The target is a bacterial DUF6429 domain-containing protein.

Target sequence: MEEKIKELTLLLMYLTSFTERGYDVKKAWKGYDFDIMNNLDEQGFINSGRNRNKSVVITEDGEKYAEELIKKYGVEQ

Starting antibody Fv, with heavy (HC) and light (LC) chains each numbered sequentially: VH: EVQLVQSGAEVKKPGASVKVSCKASGYTFTDYHIHWVRQAPGQGLEWIGYIMLIIDRPTYARKFQGRVTMTADTSTSTVYMELSSLRSEDTAVYYCARPLKPSQRSLAYWGQGTLVTVSS VL: DVQVTQSPSSLSASVGDRVTITCRSSQSIDEEDGFNYISWYLHKPGKAPQLLIYENSNRASGVPDRFSGSGSGTDFTLTISSLQPEDFATYYCQQFYRSTMTFGQGTKVEIK

A model of the two together, with the target as the first chain:
Amino acid sequence: MEEKIKELTLLLMYLTSFTERGYDVKKAWKGYDFDIMNNLDEQGFINSGRNRNKSVVITEDGEKYAEELIKKYGVEQ
Amino acid sequence: EVQLVQSGAEVKKPGASVKVSCKASGYTFTDYHIHWVRQAPGQGLEWIGYIMLIIDRPTYARKFQGRVTMTADTSTSTVYMELSSLRSEDTAVYYCARPLKPSQRSLAYWGQGTLVTVSS
Amino acid sequence: DVQVTQSPSSLSASVGDRVTITCRSSQSIDEEDGFNYISWYLHKPGKAPQLLIYENSNRASGVPDRFSGSGSGTDFTLTISSLQPEDFATYYCQQFYRSTMTFGQGTKVEIK
């Protein structure tokens, strides 16, 4: 159950991700469960950066993990 | 106590393939990626790629795309790197390496190296 | 396609000298995500590479304090404040960017 919630959290972050002008990286807004976000950061799938930012970077490892989760959960593009 | 132990030296002919193993111990195997780096005689370090073990997904350097395959056996905590269509310039010491932390890309733990010699 | 280049390719120095090795990235690492992922390694013949510096400026465990890293943007340096006989080695910088790892060409440090 908790592992699935973490997976679905990363997948949701990826599916709702955005890019900022001048940067070629995917970002997601903060606001998900703090312990899940910390775990994803420690695993190298997101990068929280500075505490004042409202968003986090989804790393390329995080994107690759999310691409596999799209397959696992049968999500349409 | 982190250890990466590699398979022994190999001698191969051009056109053959080689499969080098790297057995990990002292940590939770799937928490970390494993990278492969080689050094040909008189040359610098050259990154080959890495495998993300949590989803069994490799990423290869552009130079090696199409010739390298990285796989893992979770039951034995072992990663394999197979390089095909060998040429004399593939003669090198091949290292497996693990990052310092899961989120880090600085390679803190290295295997002892495996000499692969490609000659007629 | 990000490259890193080191300079010089080799140098000779005396024990006690201050040695500086530079690493230049073809693309700014800071702008992508606000973090530096430059690492420095020491490599001696017959041994595996040894991590000296990670995340631009952090010394790895057991690394003497004469080794320091600095820099930002595209320019990074490794400094050995007082060269010792055991510092004879080849040094590599390493960048990681968008799931691609790149090593510099190496700098061979020879003791006079």

All structures and outcomes described here are computed, and none rests on a binding measurement.

The first mutant, LC F35Y, confers essentially no change in predicted binding relative to the starting design. In CDR-L1, LC Phe35 lies against target Asn47 and Gly49, whereas the tyrosine keeps only Gly49. Elsewhere, LC Arg98 loses its packing against target Glu60. The added hydroxyl appears tolerated but unhelpful, and the starting design remains the running best.

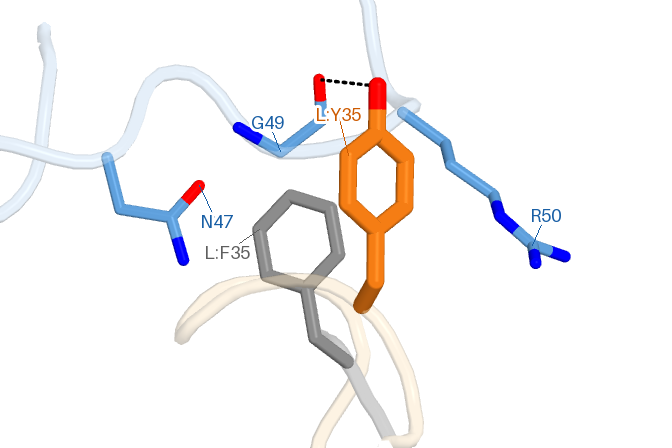
LC F35Y beside target Asn47, Gly49 and Arg50, with the old side chain gray, the new one orange and target residues blue. Dashes in these pictures mark polar contacts in a single prediction; some don't hold up in repeat predictions, and the text doesn't count them.

Within CDR-H2, the paired HC M52W and R57Q swaps greatly decrease predicted affinity. HC Met52 rests on target Asp61 and Lys64. HC Arg57 lies along target Lys64, hydrogen-bonds to its backbone and forms salt bridges with target Glu67 and Glu68. Neither replacement can be placed reliably. Crowding by the indole and loss of the positive charge are both plausible causes, but this mutant cannot separate them, and both swaps are dropped.

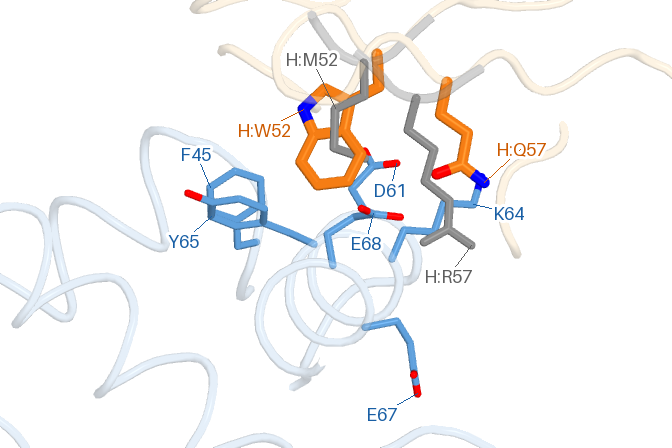
HC M52W and R57Q with target Phe45, Asp61, Lys64, Tyr65, Glu67 and Glu68.

Introduced into the running best, HC D31E produces little net change in modelled binding. HC Asp31 in CDR-H1 only grazes target Gln43, and the longer glutamate finds no lasting partner. A charge-preserving swap at the rim of the interface probably has little to disturb, and it is not kept.

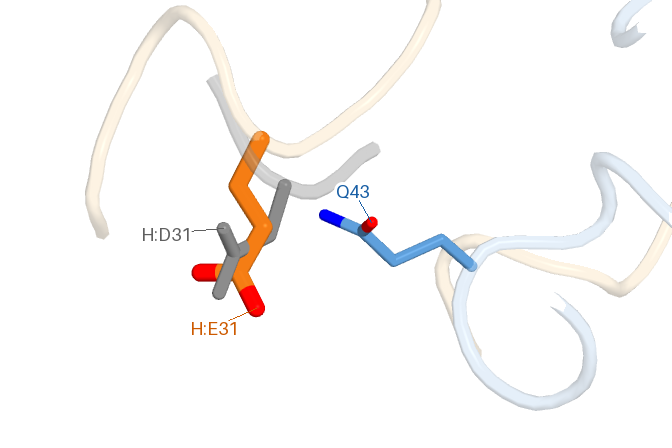
HC D31E near target Gln43.

Judged against the running best, HC R57K confers diminished predicted binding. Arginine at this position engages target Lys64, Glu67 and Glu68, while the lysine's placement is uncertain. Because the charge is preserved, the loss suggests that the reach and broad hydrogen-bonding surface of the guanidinium group also matter. HC Arg57 stays.

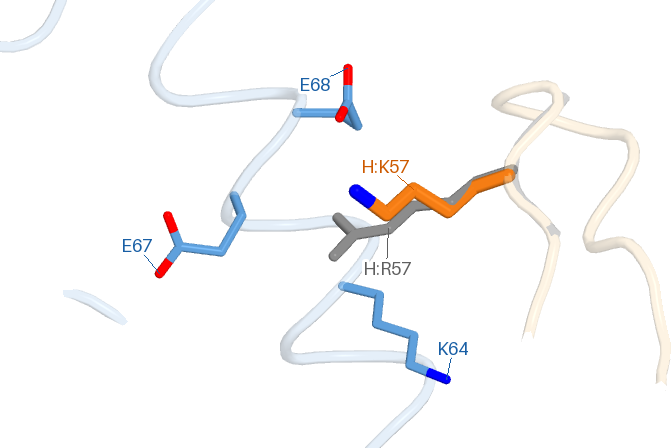
HC R57K with target Lys64, Glu67 and Glu68.

Within CDR-L1, the LC G34L swap increases the binder's predicted affinity. Neither glycine nor leucine holds a steady contact with the target here, so the contacts do not explain the gain. Leucine allows fewer backbone conformations and might help to settle the loop. This mutant becomes the running best.

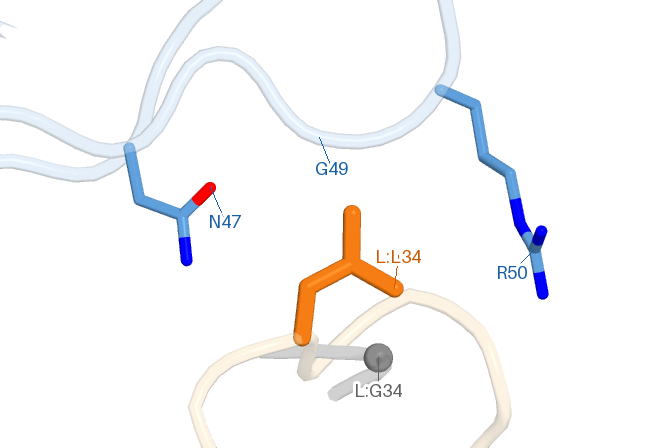
LC G34L with target Asn47, Gly49 and Arg50.

Introduced into this new running best, LC R98G produces a loss in computed binding. LC Arg98 in CDR-L3 hydrogen-bonds to the backbone of target Asp24 and leans on target Glu60, while glycine merely brushes Glu60. The neighboring LC Ser99 gains a backbone hydrogen bond to that glutamate, apparently too little to replace the long side chain. The arginine is retained.

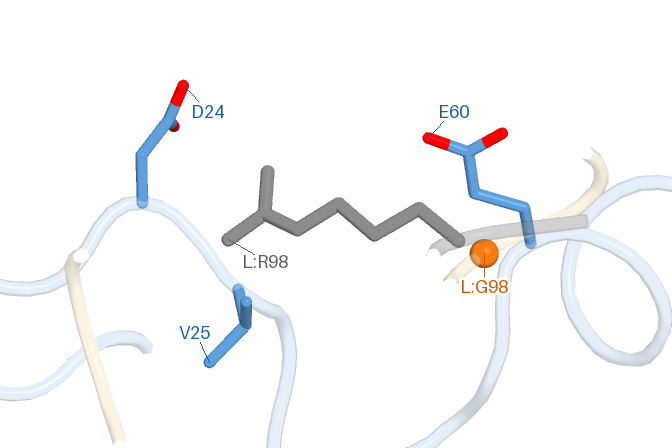
LC R98G with target Asp24, Val25 and Glu60.

Compared with the running best, HC I55L confers weaker predicted binding. HC Ile55 in CDR-H2 sits against target Tyr65 and Glu68. Leucine keeps both and adds target Lys64, while HC Ser103 comes to touch target Glu42. These extra contacts do not account for the loss; the β-branched isoleucine may simply fit the loop or the target helix better. The swap is set aside.

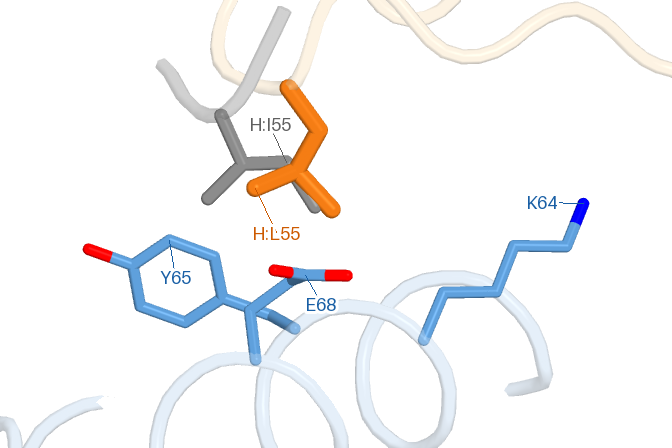
HC I55L with target Lys64, Tyr65 and Glu68.

Within CDR-L3, the LC S99R change sharply decreases predicted affinity. In the running best, LC Ser99 hydrogen-bonds to target Asp61, but the mutant yields no dependable arrangement for arginine. Although target Glu60 and Asp61 might seem to invite a cation, target Lys64 is also close, and a bulky positive residue could crowd or repel it. The running best is unchanged.

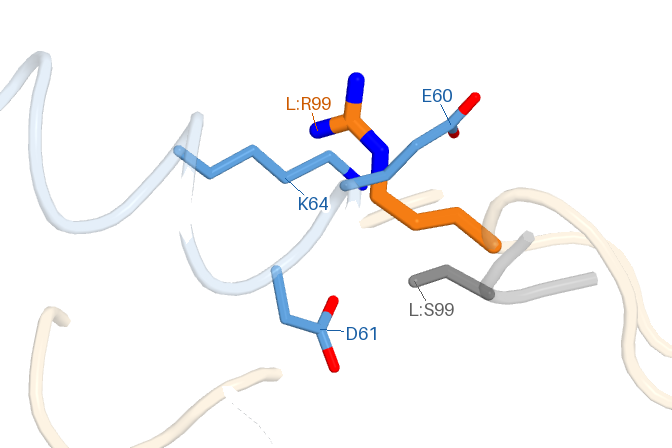
LC S99R, laid onto the earlier design's pose, with target Glu60, Asp61 and Lys64.

Introduced at the same position, LC S99D produces a gain in predicted binding. The serine's hydrogen bond to target Asp61 gives way to a salt bridge with target Lys64 and packing against target Glu60. Pairing with the lysine appears to outweigh the closeness of the like-charged glutamate, an interpretation that also fits the poor result with arginine. LC Asp99 joins LC Leu34 in the running best.

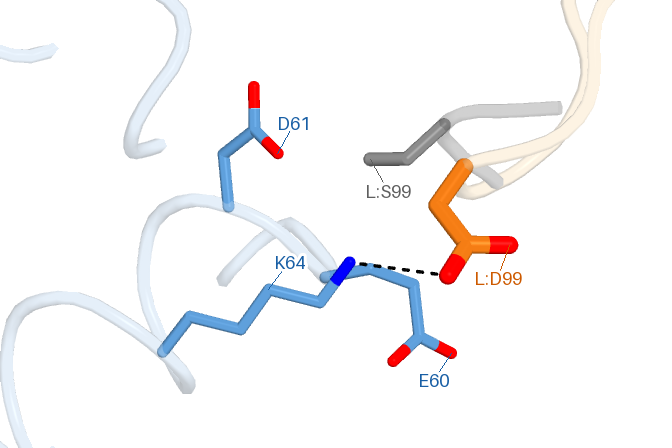
LC S99D with target Glu60, Asp61 and Lys64.

Judged against that design, HC T59R confers greatly diminished modelled binding. HC Thr59 in CDR-H2 hydrogen-bonds to target Lys64, whereas arginine lies against target Glu60 and forms a salt bridge with it. Meanwhile, target Lys64 loses its hydrogen bond with HC Tyr50 and its packing with HC Met52. HC Arg57 now has its positive charge near that lysine and loses its salt bridge to target Glu67. The new ion pair seems to come at the cost of the surrounding network, and threonine stays.

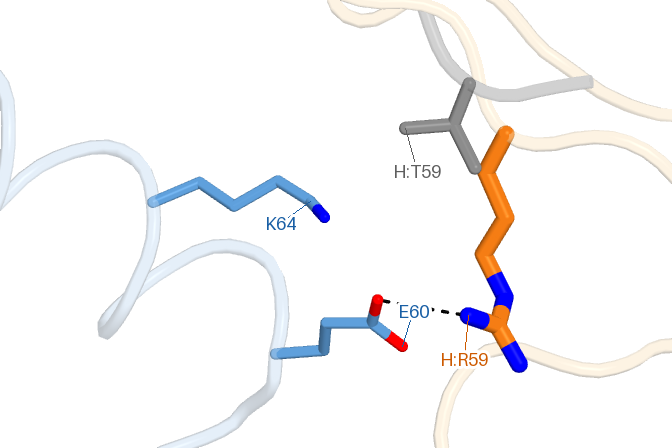
HC T59R with target Glu60 and Lys64.

Within the binder, the combined HC H33N and LC E31D swaps increase predicted affinity. In CDR-H1, asparagine preserves the hydrogen bond that histidine makes to target Asp61. In CDR-L1, neither acid at position 31 steadily touches the target, although LC Leu34 now meets target Val25. A better fit of the smaller amide or a shift in the LC loop could be responsible, so neither swap can be credited alone. Both are carried forward.

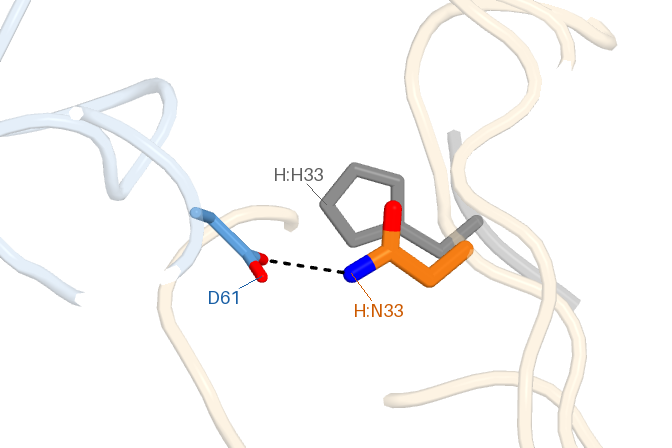
HC H33N with target Asp61.

Introduced into the updated running best, HC R105K produces no appreciable change in computed binding. Arginine and lysine at this CDR-H3 position both form a salt bridge with target Asp61. In contrast to HC position 57, this site seems to accept either cation. With no advantage from the swap, HC Arg105 is kept.

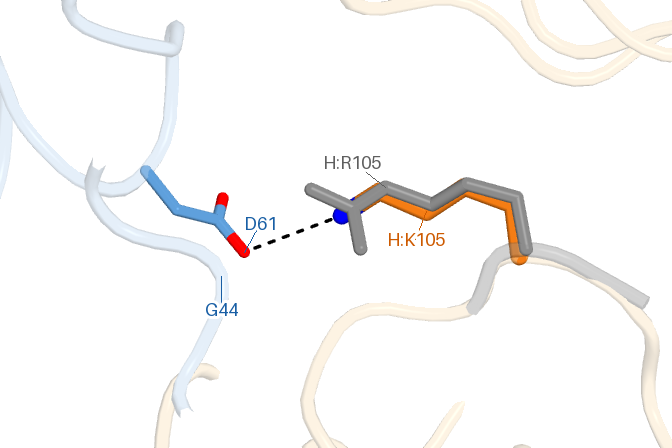
HC R105K with target Gly44 and Asp61.

Relative to the running best, the reversion LC L34G confers much weaker predicted binding. Leucine's contact with target Val25 disappears, and glycine makes no lasting contact of its own. The rest of the loop changes partners: LC Glu32 takes over the salt bridge to target Lys27 from LC Asp33, which hydrogen-bonds to the backbone of target Arg50, and LC Phe35 also reaches that arginine. Together with the earlier gain from leucine, this suggests a role in positioning CDR-L1. LC Leu34 is retained.

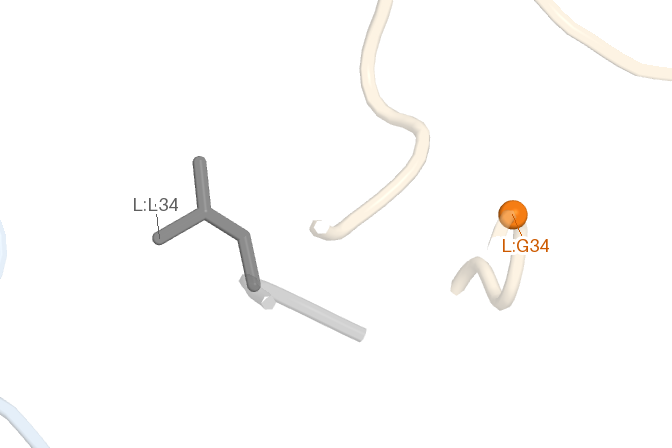
LC L34G, with the old binder laid onto the new pose and no target residue near enough to be drawn.

Within the heavy chain, HC I54N and R105L together decrease predicted affinity by a wide margin. HC Ile54 in CDR-H2 nestles against target Phe45 and Tyr65, and HC Arg105 pairs with target Asp61. The positions of both replacements are unresolved. A polar amide facing aromatic rings and a hydrocarbon facing a carboxylate are each likely mismatches, though their shares of the loss are unknown. Neither is adopted.

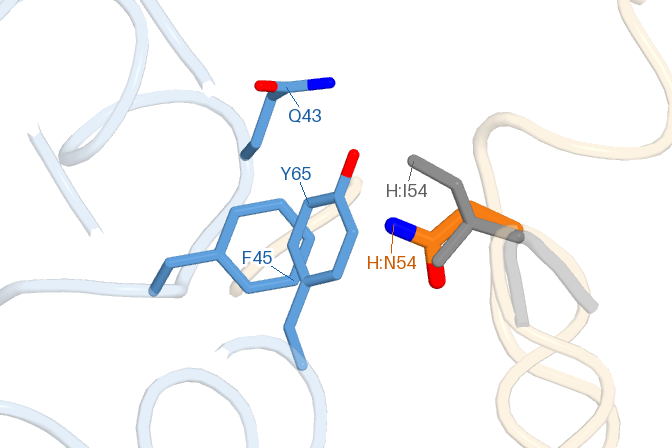
HC I54N, laid onto the earlier design's pose, with target Gln43, Phe45 and Tyr65.

Introduced into the current running best, LC F35Y again produces about the same predicted binding. Phenylalanine contacts target Asn47 and Gly49, while tyrosine keeps Asn47 and exchanges Gly49 for target Val57 and Thr59. Similar results in both backgrounds suggest that this surface accommodates either aromatic ring. LC Phe35 remains.

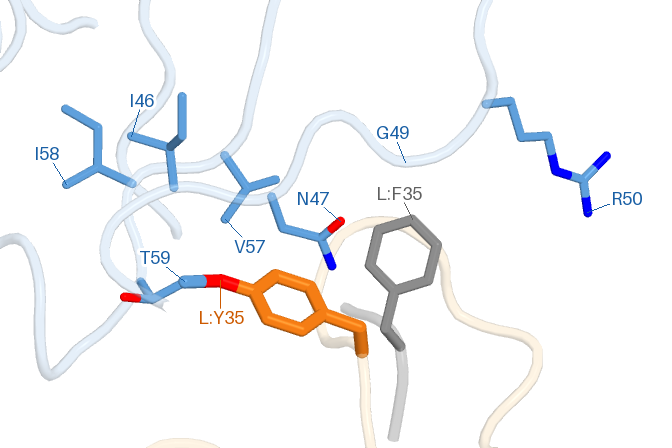
LC F35Y with target Ile46, Asn47, Gly49, Arg50, Val57, Ile58 and Thr59.

Judged against the running best, HC R57P with LC D99S confers severely diminished predicted binding. HC Arg57 lies along target Lys64 and pairs with target Glu67 and Glu68, while LC Asp99 touches target Glu60 and pairs with Lys64. Neither new residue is modelled with confidence. Both lack the charges needed for those salt bridges, and proline may also strain CDR-H2. Earlier single swaps favor arginine and aspartate at these sites, so both changes may contribute, and the mutant is discarded.

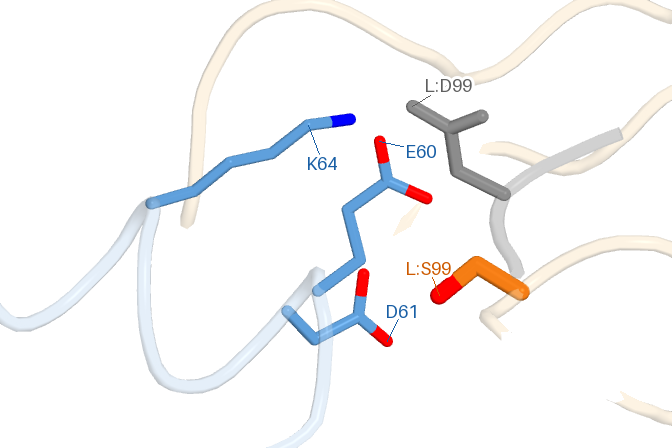
LC D99S with target Glu60, Asp61 and Lys64.

Within the binder, the HC I55T and P102R changes markedly decrease expected affinity. Threonine keeps the isoleucine's contacts with target Tyr65 and Glu68 but loses the one it now has with target Lys64. In CDR-H3, arginine preserves the proline's contact with target Gln43 and adds a salt bridge to target Glu42. Reduced nonpolar surface, loss of proline's rigidity or both may underlie the large drop despite that added bridge. Neither swap is kept.

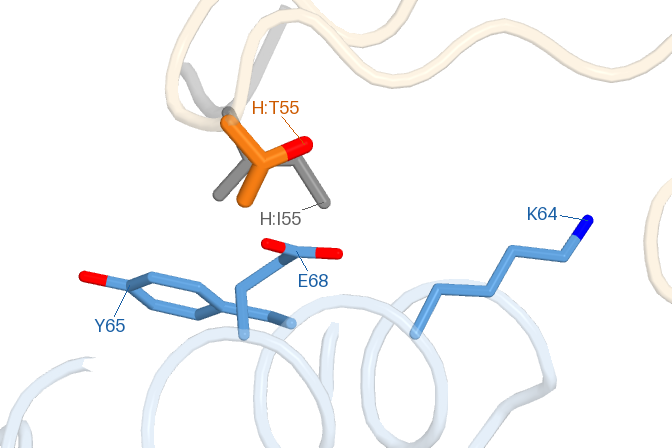
HC I55T with target Lys64, Tyr65 and Glu68.

The best design overall carries HC H33N with LC E31D, G34L and S99D. It is predicted to bind far better than the starting design, and its interface is modelled with confidence.

Final sequence: VH: EVQLVQSGAEVKKPGASVKVSCKASGYTFTDYNIHWVRQAPGQGLEWIGYIMLIIDRPTYARKFQGRVTMTADTSTSTVYMELSSLRSEDTAVYYCARPLKPSQRSLAYWGQGTLVTVSS VL: DVQVTQSPSSLSASVGDRVTITCRSSQSIDDEDLFNYISWYLHKPGKAPQLLIYENSNRASGVPDRFSGSGSGTDFTLTISSLQPEDFATYYCQQFYRDTMTFGQGTKVEIK

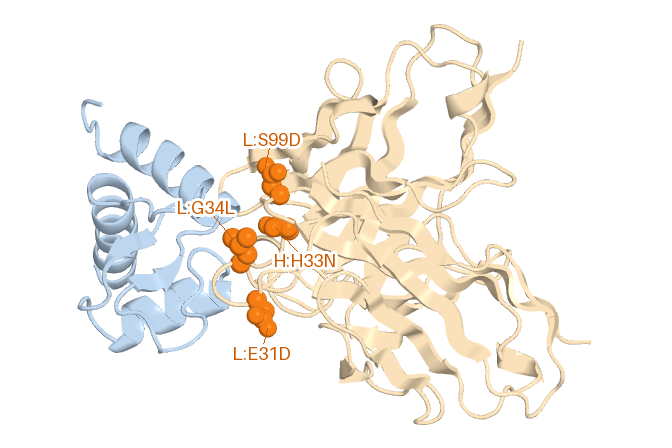
The whole final complex, with the target pale blue, the binder pale orange and side chains that differ from the start as orange spheres.

The predictions favor a binder centered on the target's helical stretch from Glu60 to Glu68, which is largely acidic but includes Lys64. Target Asp61 takes hydrogen bonds from HC Asn33 and Tyr50 and a salt bridge from either arginine or lysine at HC 105. Target Lys64 is best served by the hydroxyls of HC Tyr50 and Thr59, packing from HC Met52 and an aspartate at LC 99. Arginine is favored at HC 57 for target Glu67 and Glu68, and at LC 98 for target Glu60 and the Asp24 backbone.

Around this polar center, the models favor isoleucines at HC 54 and 55 over the patch containing target Phe45 and Tyr65, and they retain HC Pro102 beside target Gln43. In CDR-L1, they prefer leucine at LC 34 near target Val25 and accept phenylalanine or tyrosine at LC 35, while LC Glu32 and Asp33 pair with target Arg52 and Lys27, respectively.

The predictions argue against arginine at HC 59 or LC 99, glycine at LC 34 or 98, and even the conservative swaps HC R57K and I55L. Tryptophan at HC 52, polar residues at HC 54 or 55, glutamine or proline at HC 57, arginine at HC 102 and leucine at HC 105 are suspect, though seen only in paired swaps. An added salt bridge is not expected to help if it unsettles the network around target Lys64.